Side-chain changes in a nanobody directed at Cas2

The surface this nanobody covers is made of helices, the strands beside them and a few loop residues, and it mixes charged side chains with nonpolar patches. It belongs to the CRISPR-associated endoribonuclease Cas2 of Actinomycetes.

Target sequence: MDLLVTYDVETVTPRGQRRLRKVAKTCEAYGHRVQQSVFEVVCRETDKVRLVAALQEVIDPAQDTIRIYRLPAHALDDVEHLGKPRLIEPRGALVI

Starting nanobody: AVQLQASGGGFVQPGGSLRLSCAASGFTDDVYPMDWFRQAPGKEREFVSEILIIVDVTYYADSVKGRFTISRDNSKNTVYLQMNSLRAEDTATYYCAKSKPYVNYSERELYWGQGTQVTVSS

Backbone model:
């Protein structure tokens, strides 16, 4: 299945900044970043369940919001890109 | 090269405990999860537990919650599965696995280790 994961984490406090880093790293474990707070994920149902469980462990539900959009199959194969090229994060590079 | 080695299986009576180890080498970072799976004869391989080290998050299949604990050694690339209150239905070959980095529009893939046999019998 194809997912779009978006998040808005409170970043005023050091605790909020730590949660932001954890949310981003959790998403990196299952997909890759396409915008500052947006990840694209291609996964099985069991991967989605684990991603959701991990994000629930990390966020503060009083301060933070995550939206997960379930897309039609292969929707992420047909994404129009405008402007600056999308980059793989150097510090989290998808290299083997 | 990436290598995963599972060990610590054996024979145990119902209600007993075992600790499995998975030694990982050839990995350059800890962003990607480490997993335990198991496979009983004649059944499909099933998920047991996962650890995301970098965010201190663990996850368990419902069938093992409260009985199994996944953990790691900070000074080594070793992940453990502590199995308590073992039951006959826990009898299986146990495998450790590590997620590969995602590449555009590809499903999550895993590196697999060798399995270790766990047998729970009276």

All structures and effects described here come from computation rather than experiment. Residues are numbered sequentially along each chain, not by an antibody scheme. Every change is made in the binder, and each variant is built from and compared with the best design so far, called the working design.

1. Pro33→Ile replaces a CDR1 proline that rests against target Ala29. The prediction is a worse binder. No reliable bound arrangement emerges, so contacts cannot explain the loss, although the proline ring may help hold the loop in shape.

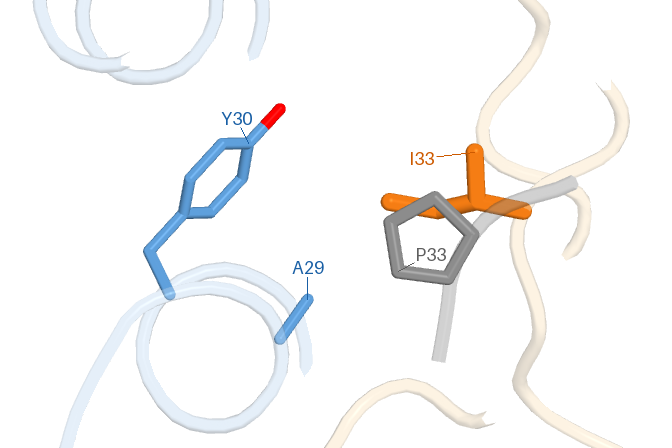
Pro33→Ile near target Ala29 and Tyr30, with the old side chain gray, the new one orange and target residues blue. These views use one predicted model apiece and draw its polar contacts as dashes; only those that persist from model to model count as bonds in the text.

2. Tyr111→Asn alters a CDR3 residue with no lasting target contact. The variant is predicted to engage the target less strongly than the working design, and its placement is uncertain. The aromatic ring may support the nanobody's own structure.

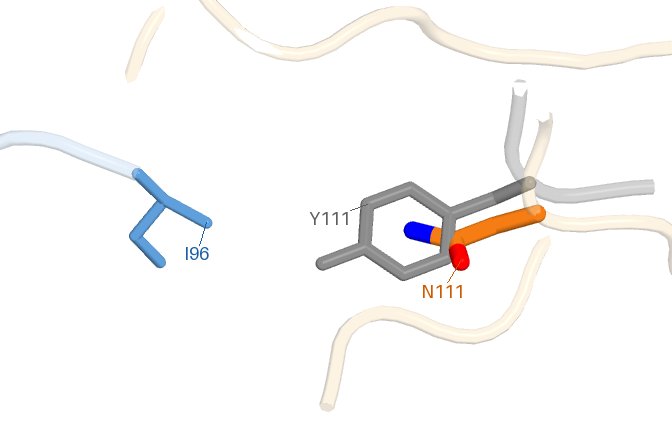
Tyr111→Asn, shown with target Ile96.

3. Pro101→Leu changes another CDR3 residue without a steady partner. Predicted binding trails that of the working design. The complex cannot be modelled with confidence; perhaps the loop needs the backbone restraint that proline supplies.

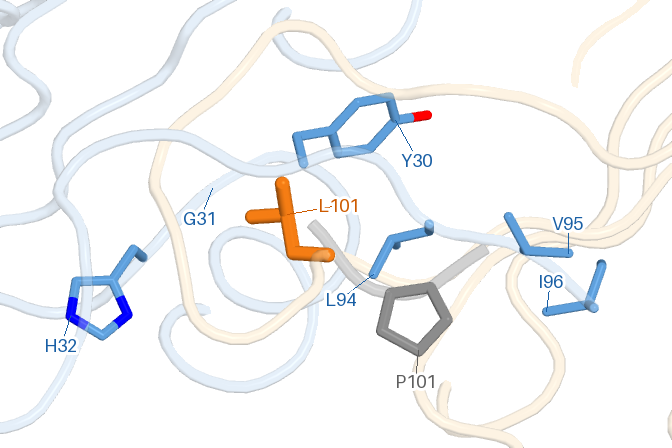
Pro101→Leu, shown with target Tyr30, Gly31 and His32.

4. Tyr105→Asn/Leu110→Tyr changes two CDR3 positions. Tyr105 hydrogen-bonds to target Glu40 and Arg86 and lies against Val42 and Leu76, while Leu110 has no steady contact. The result is a better predicted binder, which becomes the working design. Asn105 only grazes target Val42, Leu76 and Asp77, and Tyr110 brushes Asp47 and Arg50. New packing elsewhere, of binder Tyr59 with target Val49 and binder Glu107 with target Arg44, may contribute, but neither change can be credited alone.

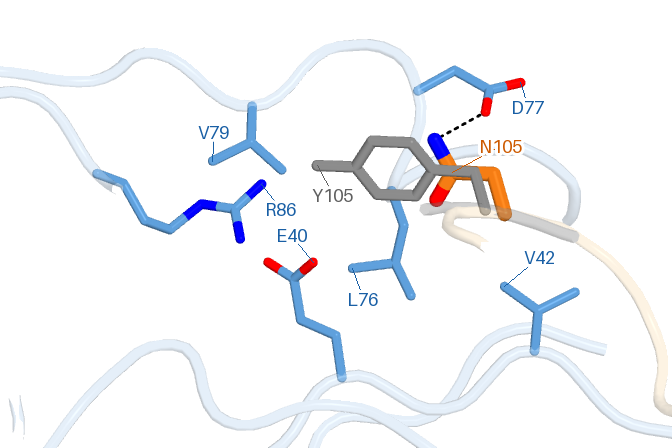
Tyr105→Asn among target Glu40, Val42, Leu76 and Arg86.

5. Tyr102→Asp removes a CDR3 ring that covers target Tyr30, Gly31 and His32 and hydrogen-bonds to the Val42 backbone. The variant is predicted to engage more strongly and is carried forward. Asp102 makes a backbone hydrogen bond with target His32, and the nanobody shifts: its Pro101 reaches target Ala29, while its Asp35 loses a salt bridge to target Arg50. The smaller side chain may let the loop settle more favorably.

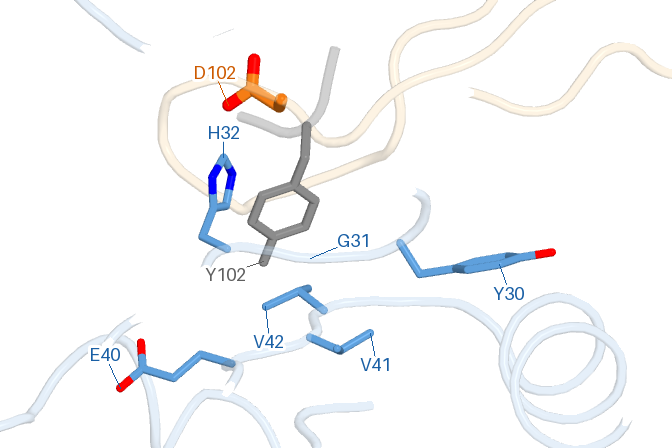
Tyr102→Asp beside target Tyr30, Gly31, His32 and Val42.

6. Ser106→Asp/Arg108→Gln makes CDR3 more negative. Ser106 grazes target Val42, while Arg108 lies against target Tyr30 and hydrogen-bonds to the Ala29 backbone. Computed binding falls far behind that of the working design. The nanobody docks differently, with Asp106 lacking a steady partner and Gln108 just reaching target Arg91. Either the lost arginine contacts or the added acid could be responsible.

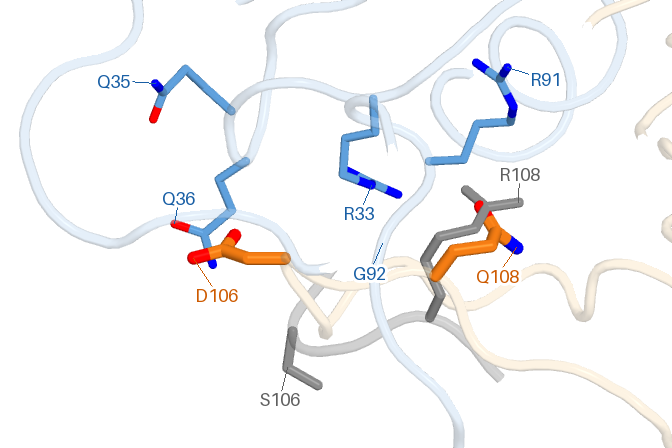
Ser106→Asp/Arg108→Gln with target Arg33, Gln35, Gln36 and Arg91, the old binder superimposed on the new pose.

7. Ile54→Glu replaces a nonpolar CDR2 side chain that leans on target Lys25. The model gives a better binder, and the change is kept. Glu54 forms a salt bridge with that lysine, and binder Pro33 gains contact with target Ala29. A carboxylate probably suits this site because it complements the lysine's positive charge, as isoleucine cannot.

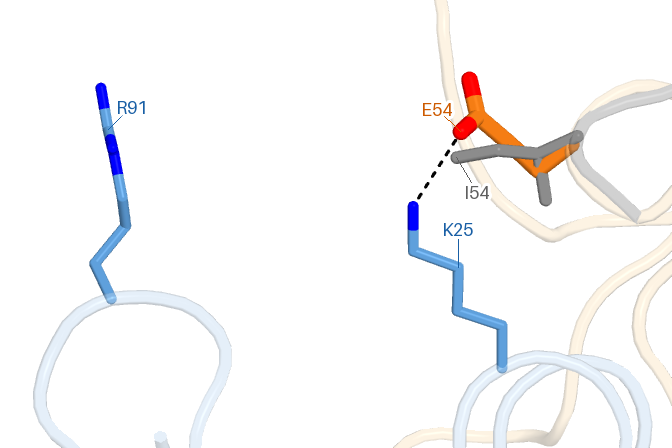
Ile54→Glu with target Lys25 and Arg91.

8. Asp102→Tyr returns the ring to a position that now makes a backbone hydrogen bond with target His32. The variant is expected to engage less strongly than the working design. Tyrosine recovers its former contacts, but the nanobody shifts, and its Tyr32 and Pro101 both leave target Ala29. The ring's contacts appear to come at the expense of its neighbors' fit.

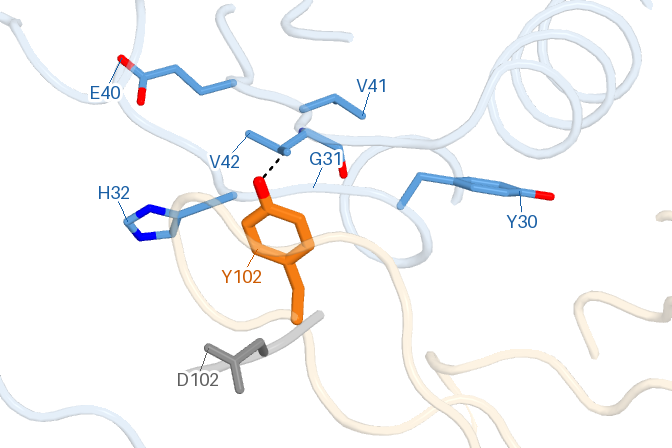
Asp102→Tyr with target Tyr30, Gly31, His32 and Val42, the old binder superimposed on the new pose.

9. Val31→Arg/Glu50→Met/Val55→Glu/Tyr59→Asp spans CDR1 and CDR2. Val31 touches target Lys25 and Glu28, Glu50 bonds to target Tyr30 and Arg50, Val55 meets target Lys22, and Tyr59 covers target Val49, Arg50 and Ala53. Predicted binding trails that of the working design by a wide margin, and no dependable complex is found. Losing a salt bridge while placing charges at three packing positions is plausibly costly, but the effects cannot be separated.

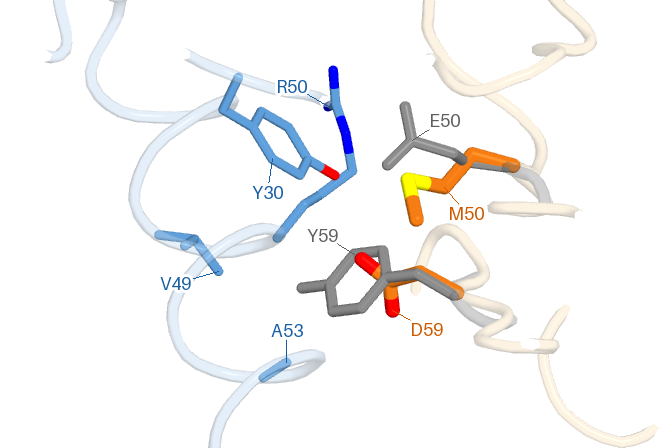
Tyr59→Asp and Glu50→Met with target Tyr30, Val49, Arg50 and Ala53, the variant superimposed on the earlier pose.

10. Val55→Ala/Tyr59→Ile/Asn105→Tyr/Arg108→Met spans CDR2 and CDR3. Val55 touches target Lys22; Tyr59, target Val49, Arg50 and Ala53; Asn105, target His32 and Val42; and Arg108, target Ala29 and Tyr30. The prediction is a better binder, and all four changes enter the working design. Ala55 now meets target Lys25, and Ile59 lies on target Arg50, Ala53 and Ala54. Tyr105 hydrogen-bonds to target Glu40 amid His32, Val42 and Leu76, while Met108 rests against target Tyr30 and Asp47. Binder Asp35 regains its salt bridge to target Arg50. Fuller packing at 105 and less positive charge near that arginine may both help, though neither is tested alone.

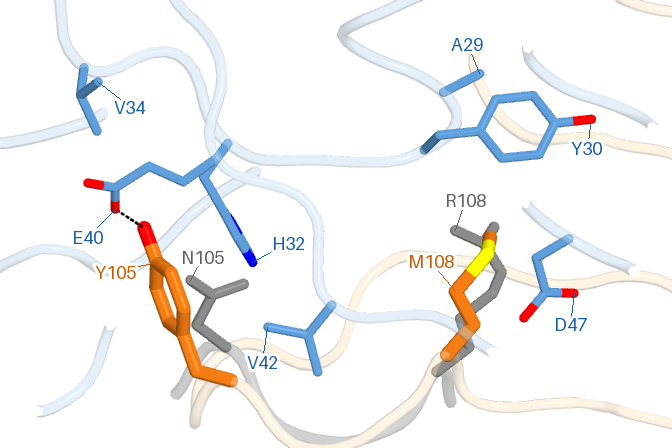
Asn105→Tyr and Arg108→Met with target Tyr30, His32, Glu40, Val42 and Asp47.

11. Asp29→Glu lengthens a CDR1 acid that only brushes target Arg91. The variant is predicted to engage about as strongly as the working design and is not adopted. Glu29 has no steady contact, which suggests a peripheral position where either acid serves.

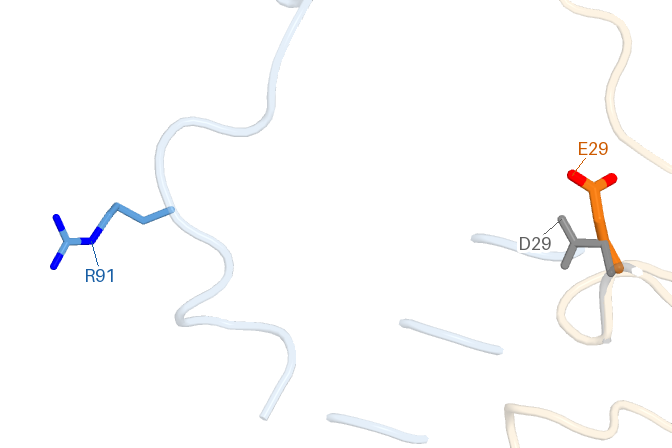
Asp29→Glu with target Arg91.

12. Val31→Ile/Val57→Ala/Asp102→Tyr/Met108→Gly involves all three loops. Val31 touches target Glu28 and Arg91; Val57, target Ala54 and Val58; Asp102, target His32; and Met108, target Tyr30 and Asp47. Modelled binding drops far below that of the working design, with no trustworthy placement. Tyr102 is already disfavored on its own, and shortening two packing side chains probably adds to the cost.

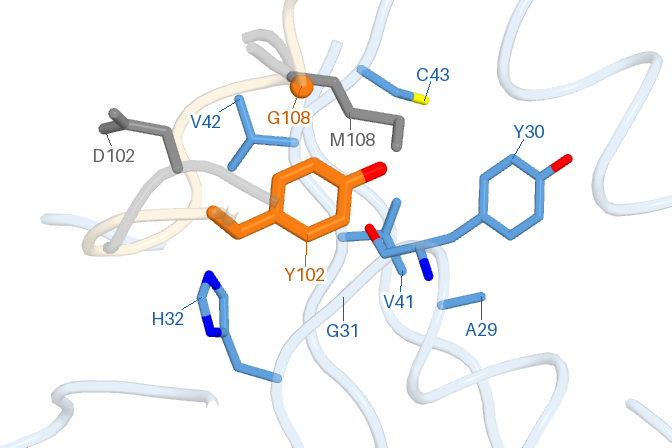
Asp102→Tyr and Met108→Gly with target Tyr30, Gly31, His32 and Val42, the variant superimposed on the earlier pose.

13. Tyr32→Gln/Ser106→Phe removes a CDR1 ring from target Ala29 and Arg91 and enlarges a serine that skims target Val42. The computed result is a much worse binder. Gln32 holds no steady contact, Phe106 only grazes target Val42 and Arg91, and binder Val31 and Pro33 lose target Glu28 and Tyr30, respectively. CDR1 seems to loosen, with little compensation from the new ring.

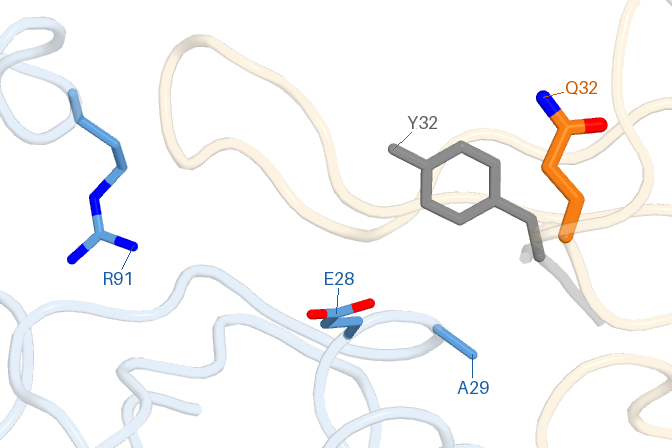
Tyr32→Gln with target Glu28, Ala29 and Arg91.

14. Tyr32→Val/Val57→Leu/Met108→Leu/Tyr110→Leu alters four contacting residues. Tyr32 meets target Ala29 and Arg91; Val57, target Ala54 and Val58; and Met108, target Tyr30 and Asp47. Tyr110 by now lies against target Arg44 and hydrogen-bonds to Asp47 and Arg50. The variant is predicted to engage far less strongly than the working design. Leu108 keeps the methionine's partners, but Leu57 retains only target Val58, and Val32 and Leu110 scarcely reach the surface. The two tyrosines are the likeliest losses, since their replacements offer less reach and no hydroxyl.

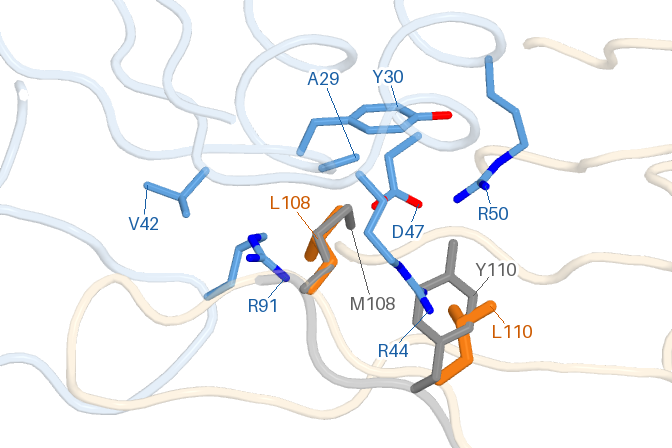
Met108→Leu and Tyr110→Leu with target Tyr30, Arg44, Asp47 and Arg50.

15. Ala55→Asp puts an acid where a CDR2 methyl group touches target Lys25. Expected binding falls far short of that of the working design, and no credible complex is available to show why. Although the target's lysines might seem to invite an acid, a third consecutive carboxylate, between binder Glu54 and Asp56, may strain the loop or be costly to remove from water.

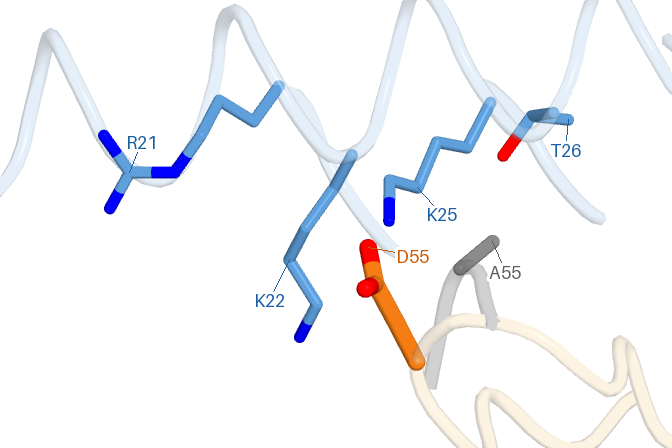
Ala55→Asp with target Lys22, Lys25 and Thr26, the variant superimposed on the earlier pose.

16. Asp35→Asn/Ala55→Val/Ile59→Tyr/Met108→Leu neutralizes a CDR1 acid paired with target Arg50. Of the other residues, Ala55 touches target Lys25; Ile59, target Arg50, Ala53 and Ala54; and Met108, target Tyr30 and Asp47. The prediction is a far worse binder. Val55, Tyr59 and Leu108 all still touch the target, but Asn35 has no steady partner, and binder Asp56 loses contacts with target Lys22. The missing salt bridge at 35 is a plausible cause, though it is not isolated.

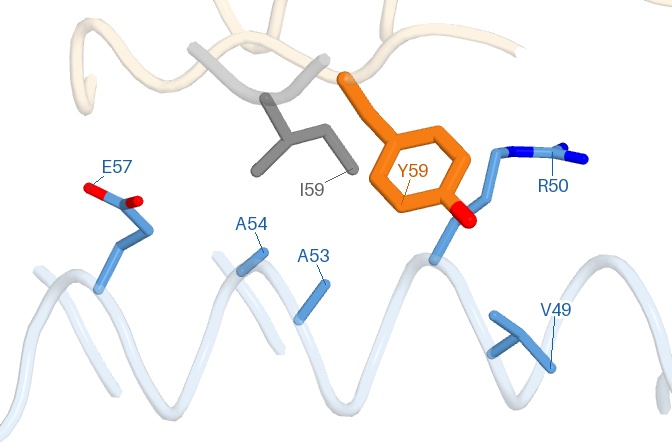
Ile59→Tyr with target Val49, Arg50, Ala53 and Ala54.

17. Pro33→Val replaces the proline, which now sits on target Ala29 and Tyr30. The variant is computed to engage much less strongly than the working design. Val33 keeps only Ala29, binder Glu54 comes near the like charge of target Glu28, and binder Asp56 loses its salt bridge to target Lys22. As with isoleucine, a branched side chain apparently cannot reproduce proline's geometry.

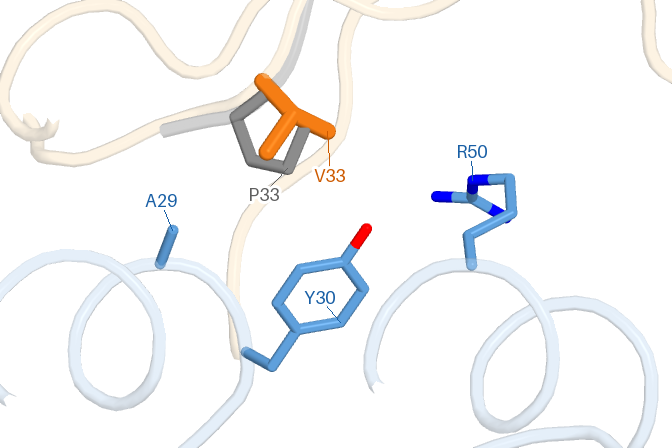
Pro33→Val with target Ala29, Tyr30 and Arg50.

18. Tyr32→Asp exchanges the ring on target Ala29 and Arg91 for a short acid. Predicted binding lags far behind that of the working design. Asp32 makes no lasting contact, and binder Val31, Pro33 and Leu52 each lose packing. This single change agrees with the glutamine and valine variants in suggesting that the ring seats CDR1.

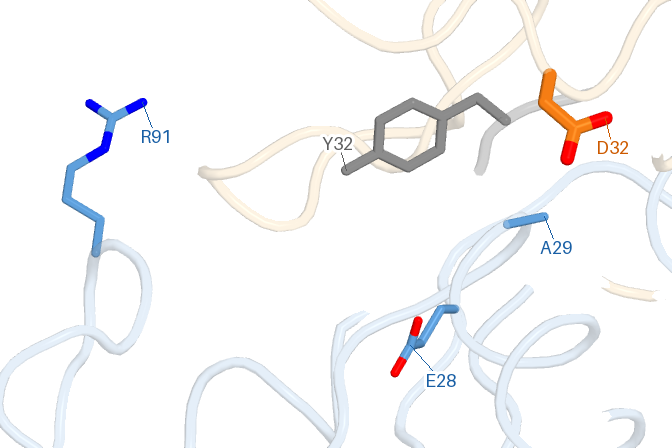
Tyr32→Asp with target Glu28, Ala29 and Arg91.

19. Glu50→Trp replaces the CDR2 acid that hydrogen-bonds to target Tyr30 and pairs with target Arg50. The model gives a worse binder. Trp50 still bonds to that tyrosine and adds packing against target Tyr30, Arg50 and Ala54, but the salt bridge disappears, and binder Val31, Pro33 and Ala55 each lose a contact. The added bulk probably disturbs its neighbors without repaying the lost charge pair.

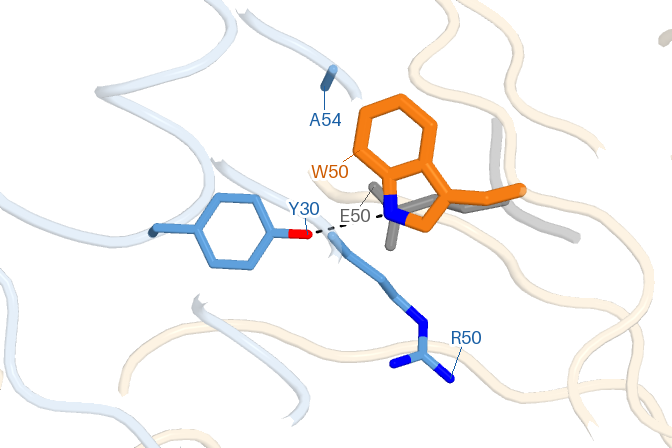
Glu50→Trp with target Tyr30, Arg50 and Ala54.

The best design overall is variant 10, which has a confidently modelled interface and is predicted to bind far better than the starting nanobody. It carries Ile54→Glu/Val55→Ala/Tyr59→Ile/Tyr102→Asp/Arg108→Met/Leu110→Tyr, with the original tyrosine back at 105.

Final sequence: AVQLQASGGGFVQPGGSLRLSCAASGFTDDVYPMDWFRQAPGKEREFVSEILIEADVTIYADSVKGRFTISRDNSKNTVYLQMNSLRAEDTATYYCAKSKPDVNYSEMEYYWGQGTQVTVSS

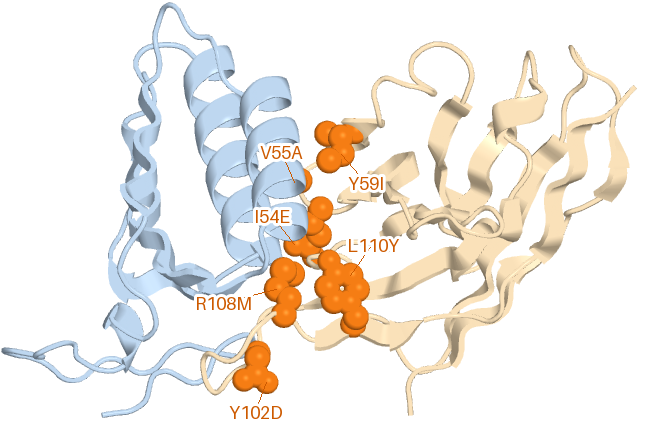
The final complex, with the target pale blue, the binder pale orange and side chains that differ from the start as orange spheres.

The predictions favor a binder that meets this target's basic residues with precisely placed acids: Asp35 and Glu50 for target Arg50, Glu54 for target Lys25, and Asp56 for target Lys22. Around target Ala29 and Tyr30, they favor the binder's aromatic Tyr32 and rigid Pro33 and Pro101, with aspartate rather than tyrosine at 102.

With less certainty, because the changes come in groups, they favor tyrosines that both pack and hydrogen-bond at 105, facing target Glu40, and at 110, facing target Asp47 and Arg50. The same caution applies to the nonpolar packing of binder Ala55, Val57, Ile59 and Met108.

They disfavor replacing either proline, removing the ring at 32, trading Glu50 for bulk, or putting an acid at 55 merely because lysines are near. Even binder Tyr111, which has no steady target contact, is predicted to be worth keeping.